User: The target is the DRBM domain of mouse CDKN2A-interacting protein: NHGELLNAAIEALKATLDVFFVPLKELADLPQNKSSQESIVCELRCKSVYLGTGCGKSKENAKAVASREALKLFLK
The starting antibody Fv, numbered sequentially along each chain, is: VH: QVQLQQPGAELVKPGASVKLSCKASGYTFIVQNMHWVKQRPGRGLEWIGRIFPYYGDIAYNEKFKSKATLQVDKPSSTAYMQLSSLTSEDSAVYYCARLIGHFMRLLDYWGQGTTLTVSS VL: QAVVTQESALTTSPGETVTLTCRSSTGAVTDSNYANWVQEKPDHLFTGLIGGTSNRAPGVPARFSGSLIGDKAALTITGGQTEDEAIYFCALLYNDPWVFGGGTKLTVL

This is the structural model for those sequences.
């Protein structure tokens, strides 16, 4: 569970994880759909440092993908 | 481990076209904008354009609209820029650079650049 | 057509604080310009440091900070190091074209 591991790492640094969501088409500067099927992008940040980005059909899926990307920063 | 790999050099004749490549690895290619930048000695850096790989949506610097064509190949995580009707003014180093974050909009990783020489 | 202006060269010493600036010909630089700072070292080695005015890339030393000072974007290096000797470009976003400044050569003696 990448989200749980990331939260643990951030808590160990005594910091707060900032979580942002944006529709995928907004990121591409495209007109928004009325459909609820639009993908969501999650951007993770801590203390003004970029950690990772993920895309999925739900906020939960997007955050899970973003968390996996962010965890790569702690593997070295 | 993010890498943007570009060929080091290309030599072409005036009037020809060239297709420059930028192979991305180590991140989710399709949801990050890829940017292209031109560098000539003494002329600084010029932004050429960007492509969002998921949708293939492109924005060009107006100066380069009739010169450059941006493309991606999603399965290979490779971005391309074709330059047409080459002249000596197109001789430069060309970089790809990824932009991260909707709110940060940071050009964090850059390719090593391709040196294009247009020579008769 | 926007022009972005930077100091041509600055000299500092190890341990000193230096501030590089980035001015827009169209008016005050704001957060809507998403100011970027990019470092170029020898053999065309480019590394992004700051974007969106003040946000650092992962792994960028904390001595690098970005801000708006007056009408300009600024990169401040607090306690400069010899390895910070490089050319620093700023870039500003104007609703699609990014425009780069001419670059500041920072010498650390």
């Amino acid at each position: 569970n990448h989200g749980e591991l990331l939260n643990a790492a951030i808590e160990a640094l005594k910091a707060t994880l900032d979580v942002f969501f944006v529709p995928l088409k907004e990121l591409a500067d495209l007109p928004q759909n009325k459909s609820s099927q639009e993908s969501i992008v999650c951007e993770l940040r801590c203390k003004s440092v970029y950690l990772g980005t993920g895309c999925g059909k739900s906020k939960e899926n997007a955050k899970a993908v973003a968390s996996r990307e962010a965890l790569k920063l702690f593997l070295k | 481990q993010v890498q943007l790999q570009q060929p080091g050099a290309e030599l072409v004749k005036p009037g020809a076209s060239v297709k420059l490549s930028c192979k991305a690895s180590g991140y989710t290619f399709i949801v990050q904008n890829m940017h292209w930048v031109k560098q000539r000695p003494g002329r600084g850096l010029e932004w050429i354009g960007r492509i969002f790989p998921y949708y293939g949506d492109i924005a060009y610097n107006e100066k380069f609209k009739s010169k450059a064509t941006l493309q991606v190949d999603k399965p290979s995580s490779t971005a391309y820029m074709q330059l047409s009707s080459l002249t000596s003014e197109d001789s430069a180093v060309y970089y790809c650079a990824r932009l991260i974050g909707h709110f940060m909009r940071l050009l964090d990783y850059w390719g090593q650049g391709t040196t294009l020489t247009v020579s008769s | 057509q926007a022009v972005v202006t930077q100091e041509s060269a600055l000299t500092t010493s190890p341990g000193e604080t230096v501030t590089l600036t980035c001015r827009s010909s169209t008016g005050a630089v704001t957060d809507s310009n998403y100011a970027n700072w990019v470092q170029e070292k020898p053999d065309h080695l480019f590394t992004g440091l700051i974007g969106g005015t003040s946000n650092r890339a992962p792994g960028v030393p904390a001595r690098f900070s970005g801000s708006l000072i007056g009408d300009k974007a600024a990169l401040t290096i607090t306690g400069g190091q010899t390895e910070d000797e490089a050319i620093y470009f700023c870039a500003l976003l104007y609703n699609d074209p990014w425009v780069f400044g001419g670059g500041t050569k920072l010498t650390v003696l």
How does it sit?

Expert: All structures and outcomes here are model predictions, and experiments might show otherwise. CDR-H1 and CDR-H2 cover the target's helix around Leu24, Leu27 and Ala28, while VH Arg50 forms a salt bridge with target Asp29. CDR-H3 and CDR-L2 lie against strands carrying Phe20, Glu43, Arg45 and Tyr50. Binder residues are marked VH or VL; unmarked ones are the target's. The best design so far serves as the template.

User: What does VH p.Gln32Thr do?

Expert: VH Gln32 hydrogen-bonds to Tyr50. The modelled interface is about unchanged, so the template stays. Threonine makes no steady contact and VL Arg56 loses its backbone bond to Tyr50, suggesting both bonds are dispensable here.

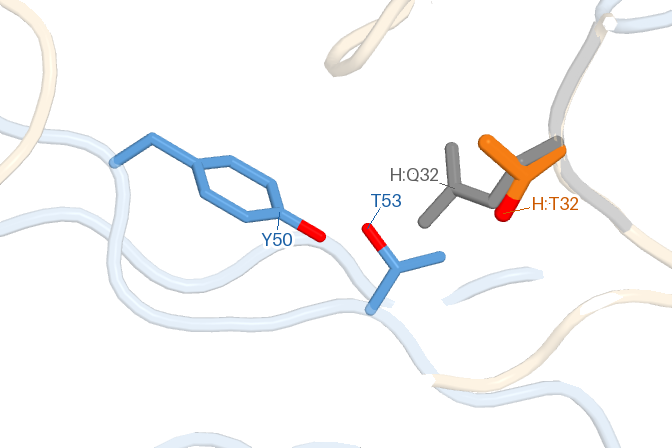
VH p.Gln32Thr near Tyr50 and Thr53, with the old side chain gray, the new orange and target residues blue. Throughout, dashed lines are the polar contacts of just the one model drawn; the text follows the consensus of the predictions, so the two can differ.

User: And VH p.Asp57Asn?

Expert: VH Asp57, in CDR-H2, rests against Leu30. The modelled interface improves greatly, making this the template. Asparagine keeps that contact and hydrogen-bonds to Ala28's backbone. Its amide can donate to a carbonyl, as aspartate cannot, and removing a negative charge near Asp29 may also help.

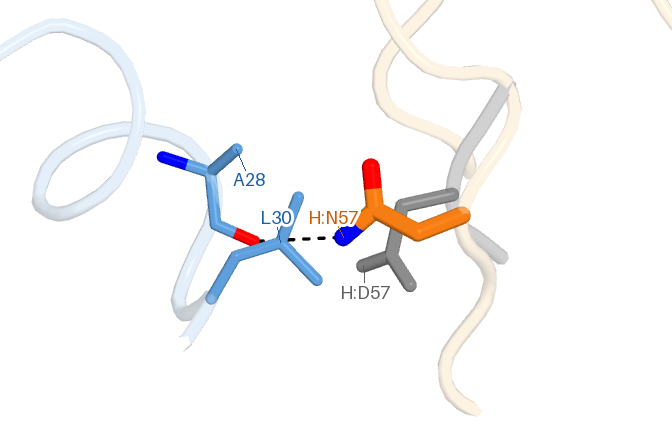
VH p.Asp57Asn with Ala28 and Leu30.

User: What about VH p.Val31Ile with VH p.Phe103Tyr?

Expert: In the template, VH Val31 touches Cys55 and VH Phe103 touches Phe20. Together they improve the modelled interface, and both carry forward. Isoleucine also reaches Leu24. Tyrosine keeps Phe20, bonds to Phe21's backbone, and bonds through its own backbone to Glu43. Either mutation could be responsible.

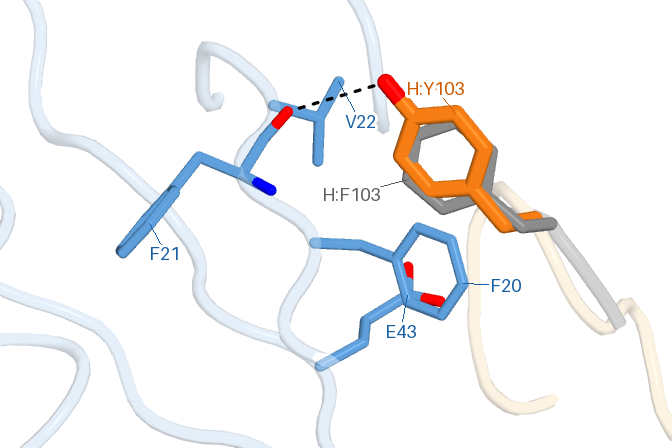
VH p.Phe103Tyr with Phe20, Phe21, Val22 and Glu43.

User: How does VH p.Ile100Thr fare?

Expert: VH Ile100, in CDR-H3, lies against Tyr50. The modelled interface deteriorates sharply. Threonine still touches Tyr50 and neighbouring residues gain contacts, but VH Ile31 loses Leu24. A smaller, more polar side chain probably covers the aromatic ring less well.

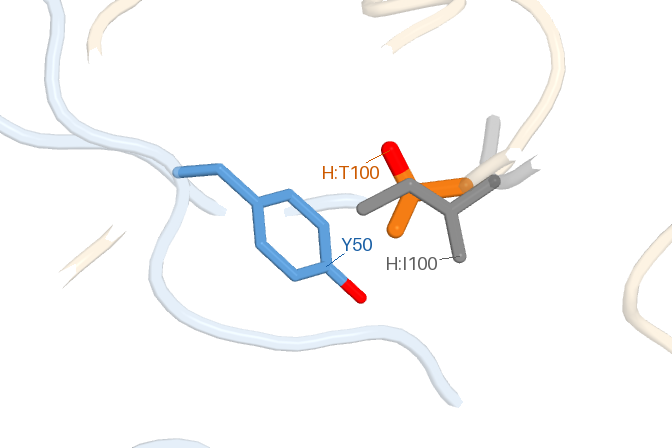
VH p.Ile100Thr with Tyr50.

User: Suppose we combine VH p.Phe52Leu and VH p.Met104Leu?

Expert: VH Phe52 covers Leu24, Leu27 and Ala28; VH Met104 spans Glu43, Arg45 and Tyr50. This design's modelled interface deteriorates greatly. The leucines retain only Ala28 and Tyr50, respectively. Both seem to lack the reach, though their effects cannot be separated.

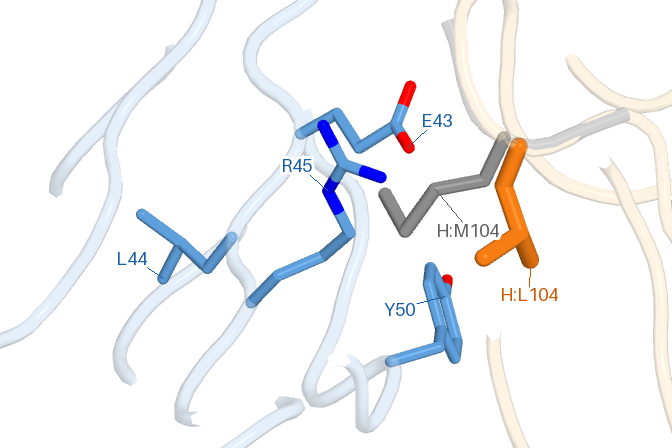
VH p.Met104Leu with Glu43, Leu44, Arg45 and Tyr50.

User: What happens with VH p.Asn57Phe?

Expert: VH Asn57 bonds to Ala28's backbone and touches Leu30. The modelled interface deteriorates. Phenylalanine keeps Leu30 but cannot make the hydrogen bond, and hydrophobic bulk apparently does not replace it.

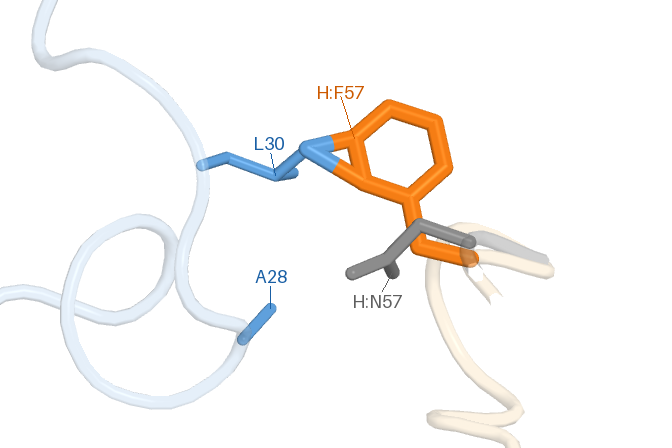
VH p.Asn57Phe with Ala28 and Leu30.

User: And VH p.Met104Asn?

Expert: VH Met104 lies across Glu43, Arg45 and Tyr50. The modelled interface deteriorates severely. No reliable binding arrangement emerges, so new contacts are unknown. A short, polar amide probably cannot fill the space of methionine's long, flexible chain.

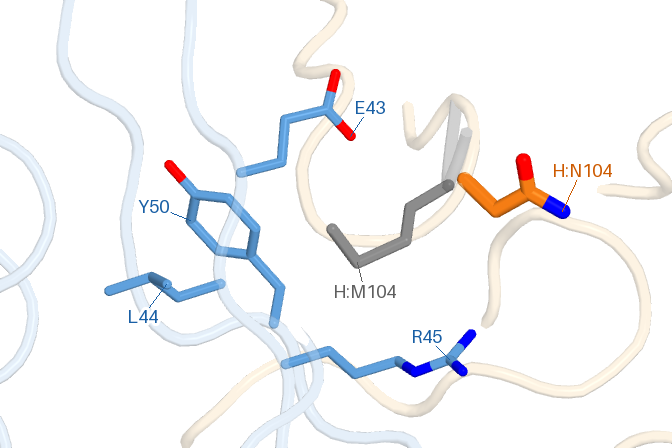
VH p.Met104Asn, overlaid on the template's pose, with Glu43, Leu44, Arg45 and Tyr50.

User: What of VH p.Tyr55Phe plus VH p.Gly101Lys?

Expert: VH Tyr55 contacts Leu24, Lys25, Ala28 and Leu30, while VH Gly101 grazes Leu27 and Glu43. The pair makes the modelled interface deteriorate greatly. The antibody's placement becomes uncertain. Lysine may crowd a tight spot, or the lost hydroxyl may matter.

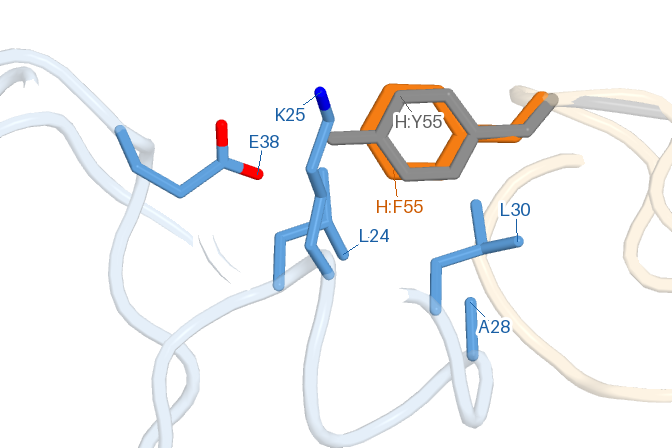
VH p.Tyr55Phe, overlaid on the template's pose, with Leu24, Lys25, Ala28, Leu30 and Glu38.

User: How about VL p.Asn55Asp with VL p.Ala57Tyr?

Expert: In CDR-L2, VL Asn55 hydrogen-bonds to Arg45 and VL Ala57 brushes Val49. Here the modelled interface deteriorates. Aspartate forms a salt bridge with Arg45, while tyrosine only skims Tyr50. However, VH Tyr103 loses its Phe21 bond and VH Met104 loses Glu43 and Arg45, which may outweigh the new charge pair.

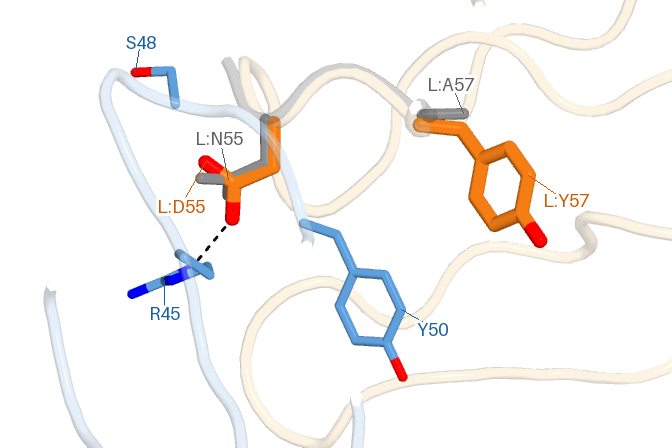
VL p.Asn55Asp and VL p.Ala57Tyr with Arg45, Ser48 and Tyr50.

User: What does VH p.Ile100Phe do?

Expert: VH Ile100 sits on Tyr50. The modelled interface holds about level, and isoleucine stays. Phenylalanine touches Tyr50, Gly52 and Thr53, and other VH residues gain contacts with Tyr50, but VH Ile31 loses Leu24. Given the threonine result, ample hydrophobic bulk seems to be what counts.

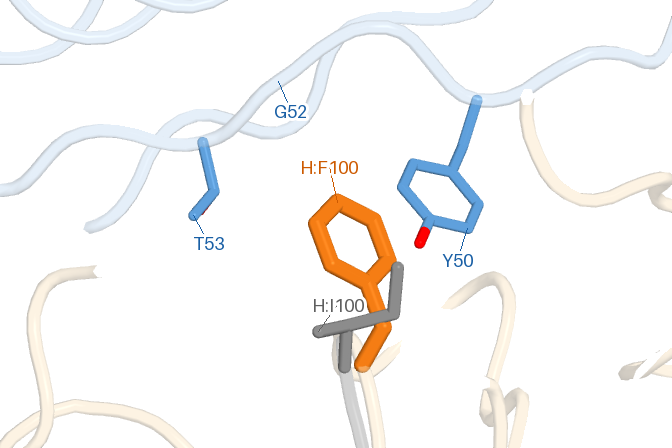
VH p.Ile100Phe with Tyr50, Gly52 and Thr53.

User: And VH p.Asn57Asp together with VL p.Asn55Phe?

Expert: These asparagines hydrogen-bond to Ala28's backbone and to Arg45, respectively. A large deterioration of the modelled interface follows. Aspartate merely touches Leu30, and phenylalanine lies against Arg45 and Ser48. Both bonds vanish, as do those from VH Tyr103 to Phe21 and Glu43, plausibly explaining the decline.

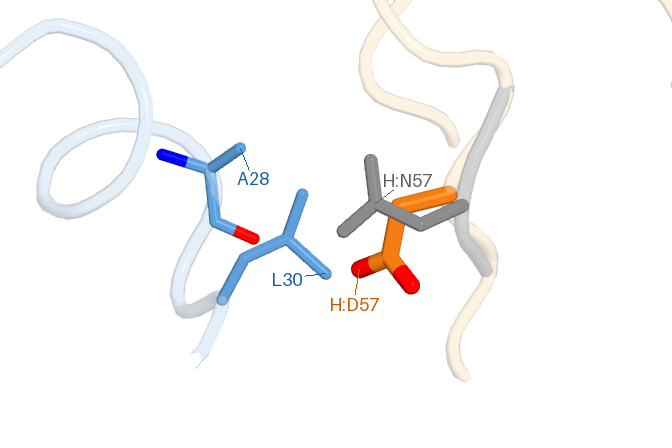
VH p.Asn57Asp with Ala28 and Leu30.

User: What about VL p.Ser54Val and VL p.Leu93Ser?

Expert: VL Ser54 hardly reaches Ser48, and VL Leu93 has no steady target contact. The modelled interface improves, and this design becomes the template. Neither new residue adds contacts, but VH Tyr103 now rests on Glu43, and VH Met104 gains Phe20 and swaps its Glu43 packing for a backbone hydrogen bond. One or both mutations may act indirectly by settling CDR-H3.

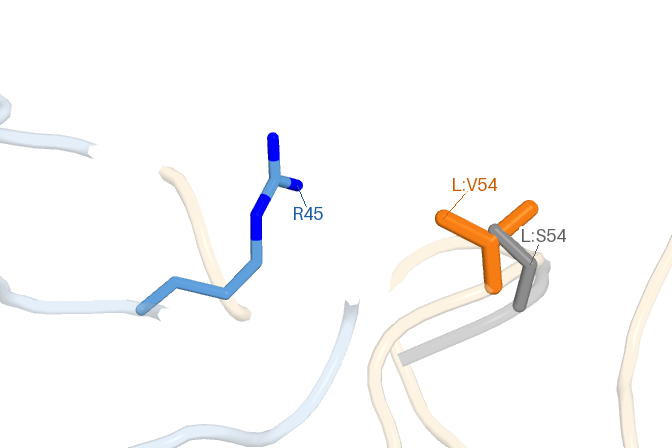
VL p.Ser54Val near Arg45.

User: How does VH p.Phe52Met fare?

Expert: VH Phe52 sits over Leu24, Leu27 and Ala28. With methionine, the modelled interface deteriorates sharply. Only the Leu27 contact survives, and VH Leu106 loses Tyr50. This helix patch seems to need a broad ring, beyond hydrophobicity alone.

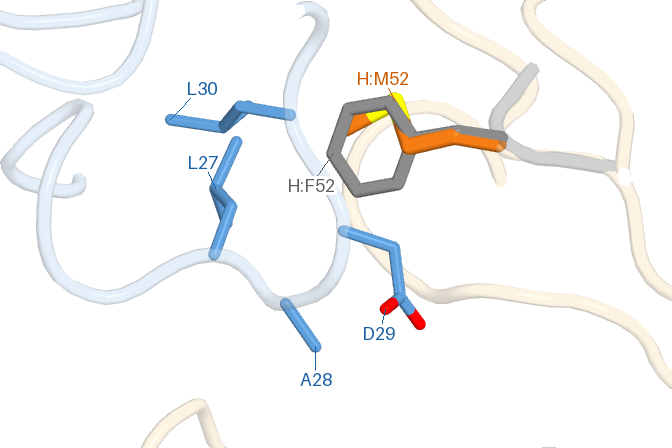
VH p.Phe52Met with Leu27, Ala28, Asp29 and Leu30, the old binder overlaid on the new pose.

User: And VH p.Ile31Leu?

Expert: VH Ile31 bridges Leu24 and Cys55. The modelled interface deteriorates greatly. Leucine keeps only Cys55, while VH Met104 loses Phe20 and VH Leu106 loses Tyr50. As the two side chains are isomers, shape is the likely cause: isoleucine, like the original valine, branches next to the backbone.

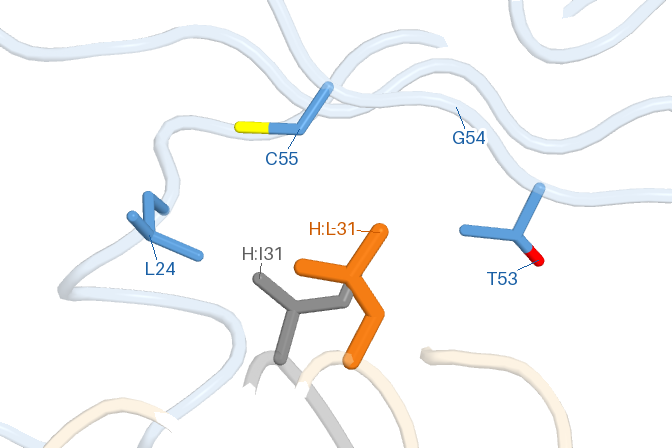
VH p.Ile31Leu with Leu24, Thr53, Gly54 and Cys55.

User: What happens with VH p.Phe52Ser plus VH p.Leu106Phe?

Expert: VH Phe52 covers Leu24, Leu27 and Ala28, and VH Leu106 touches Tyr50. Deterioration of the modelled interface is severe. No dependable pose is found. Losing the ring at VH 52 could suffice, judging from methionine, so the other mutation's effect remains unknown.

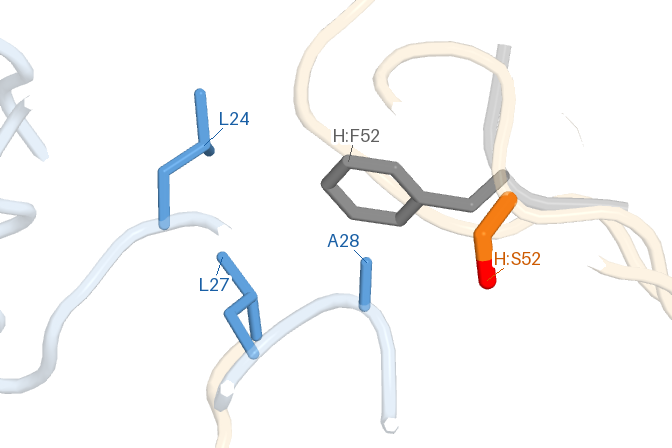
VH p.Phe52Ser, overlaid on the template's pose, with Leu24, Leu27 and Ala28.

User: What does VH p.His102Tyr do?

Expert: VH His102 touches Val22 and Glu26, and its backbone bonds to Glu43. The modelled interface barely changes, so histidine stays. Tyrosine keeps all three, adding Leu27 and a hydrogen bond to Glu26, while VH Leu106 loses Tyr50. The contacts do not clearly explain why these gains bring no benefit.

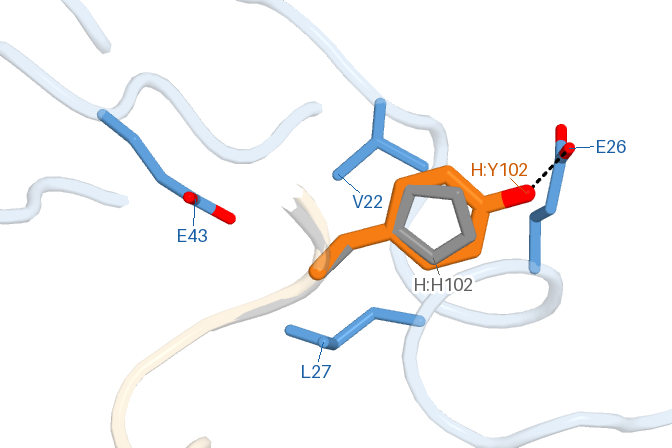
VH p.His102Tyr with Val22, Glu26, Leu27 and Glu43.

User: And VH p.Asn57Asp alone?

Expert: VH Asn57 still holds Ala28's backbone and touches Leu30. Reverting it makes the modelled interface deteriorate greatly. Aspartate loses both and only grazes Leu75, while CDR-H3 sheds contacts with Phe20 and Glu43. The antibody appears to shift, supporting the idea that the amide anchors it.

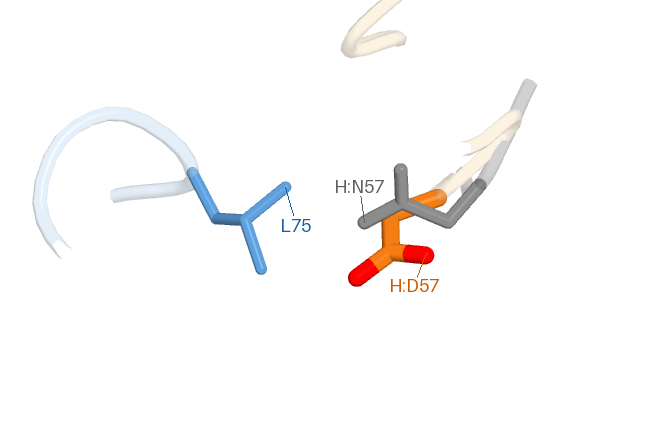
VH p.Asn57Asp near Leu75, the old binder overlaid on the new pose.

User: Which design is best overall?

Expert: The one carrying VH p.Val31Ile, p.Asp57Asn and p.Phe103Tyr with VL p.Ser54Val and p.Leu93Ser. Its modelled interface is confidently predicted and greatly improved over the start.

Its sequences are: VH: QVQLQQPGAELVKPGASVKLSCKASGYTFIIQNMHWVKQRPGRGLEWIGRIFPYYGNIAYNEKFKSKATLQVDKPSSTAYMQLSSLTSEDSAVYYCARLIGHYMRLLDYWGQGTTLTVSS VL: QAVVTQESALTTSPGETVTLTCRSSTGAVTDSNYANWVQEKPDHLFTGLIGGTVNRAPGVPARFSGSLIGDKAALTITGGQTEDEAIYFCALSYNDPWVFGGGTKLTVL

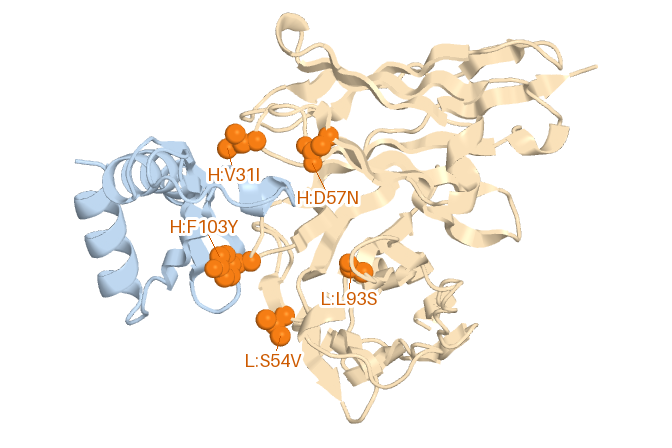
The final complex, with the target pale blue, the binder pale orange and side chains differing from the start as orange spheres.

User: So what does this target want from a binder?

Expert: Along the helix, the predictions favor an aromatic ring at VH 52 over Leu24, Leu27 and Ala28, isoleucine at VH 31 between Leu24 and Cys55, and a neutral hydrogen-bond donor at VH 57 for Ala28's backbone. VH Tyr55 and the VH Arg50 salt bridge remain alongside, though neither is tested alone.

On the strands, they favor a sizeable hydrophobic residue at VH 100 against Tyr50, long, flexible methionine at VH 104, and CDR-H3 backbone bonds to Glu43. Either histidine or tyrosine suits VH 102. VH Tyr103 and VL Asn55 supply bonds to Phe21 and Arg45, though the evidence for each comes from paired mutations.

The predictions disfavor aspartate or phenylalanine at VH 57, leucine at VH 31, giving up the ring at VH 52, and small polar side chains at VH 100 or VH 104.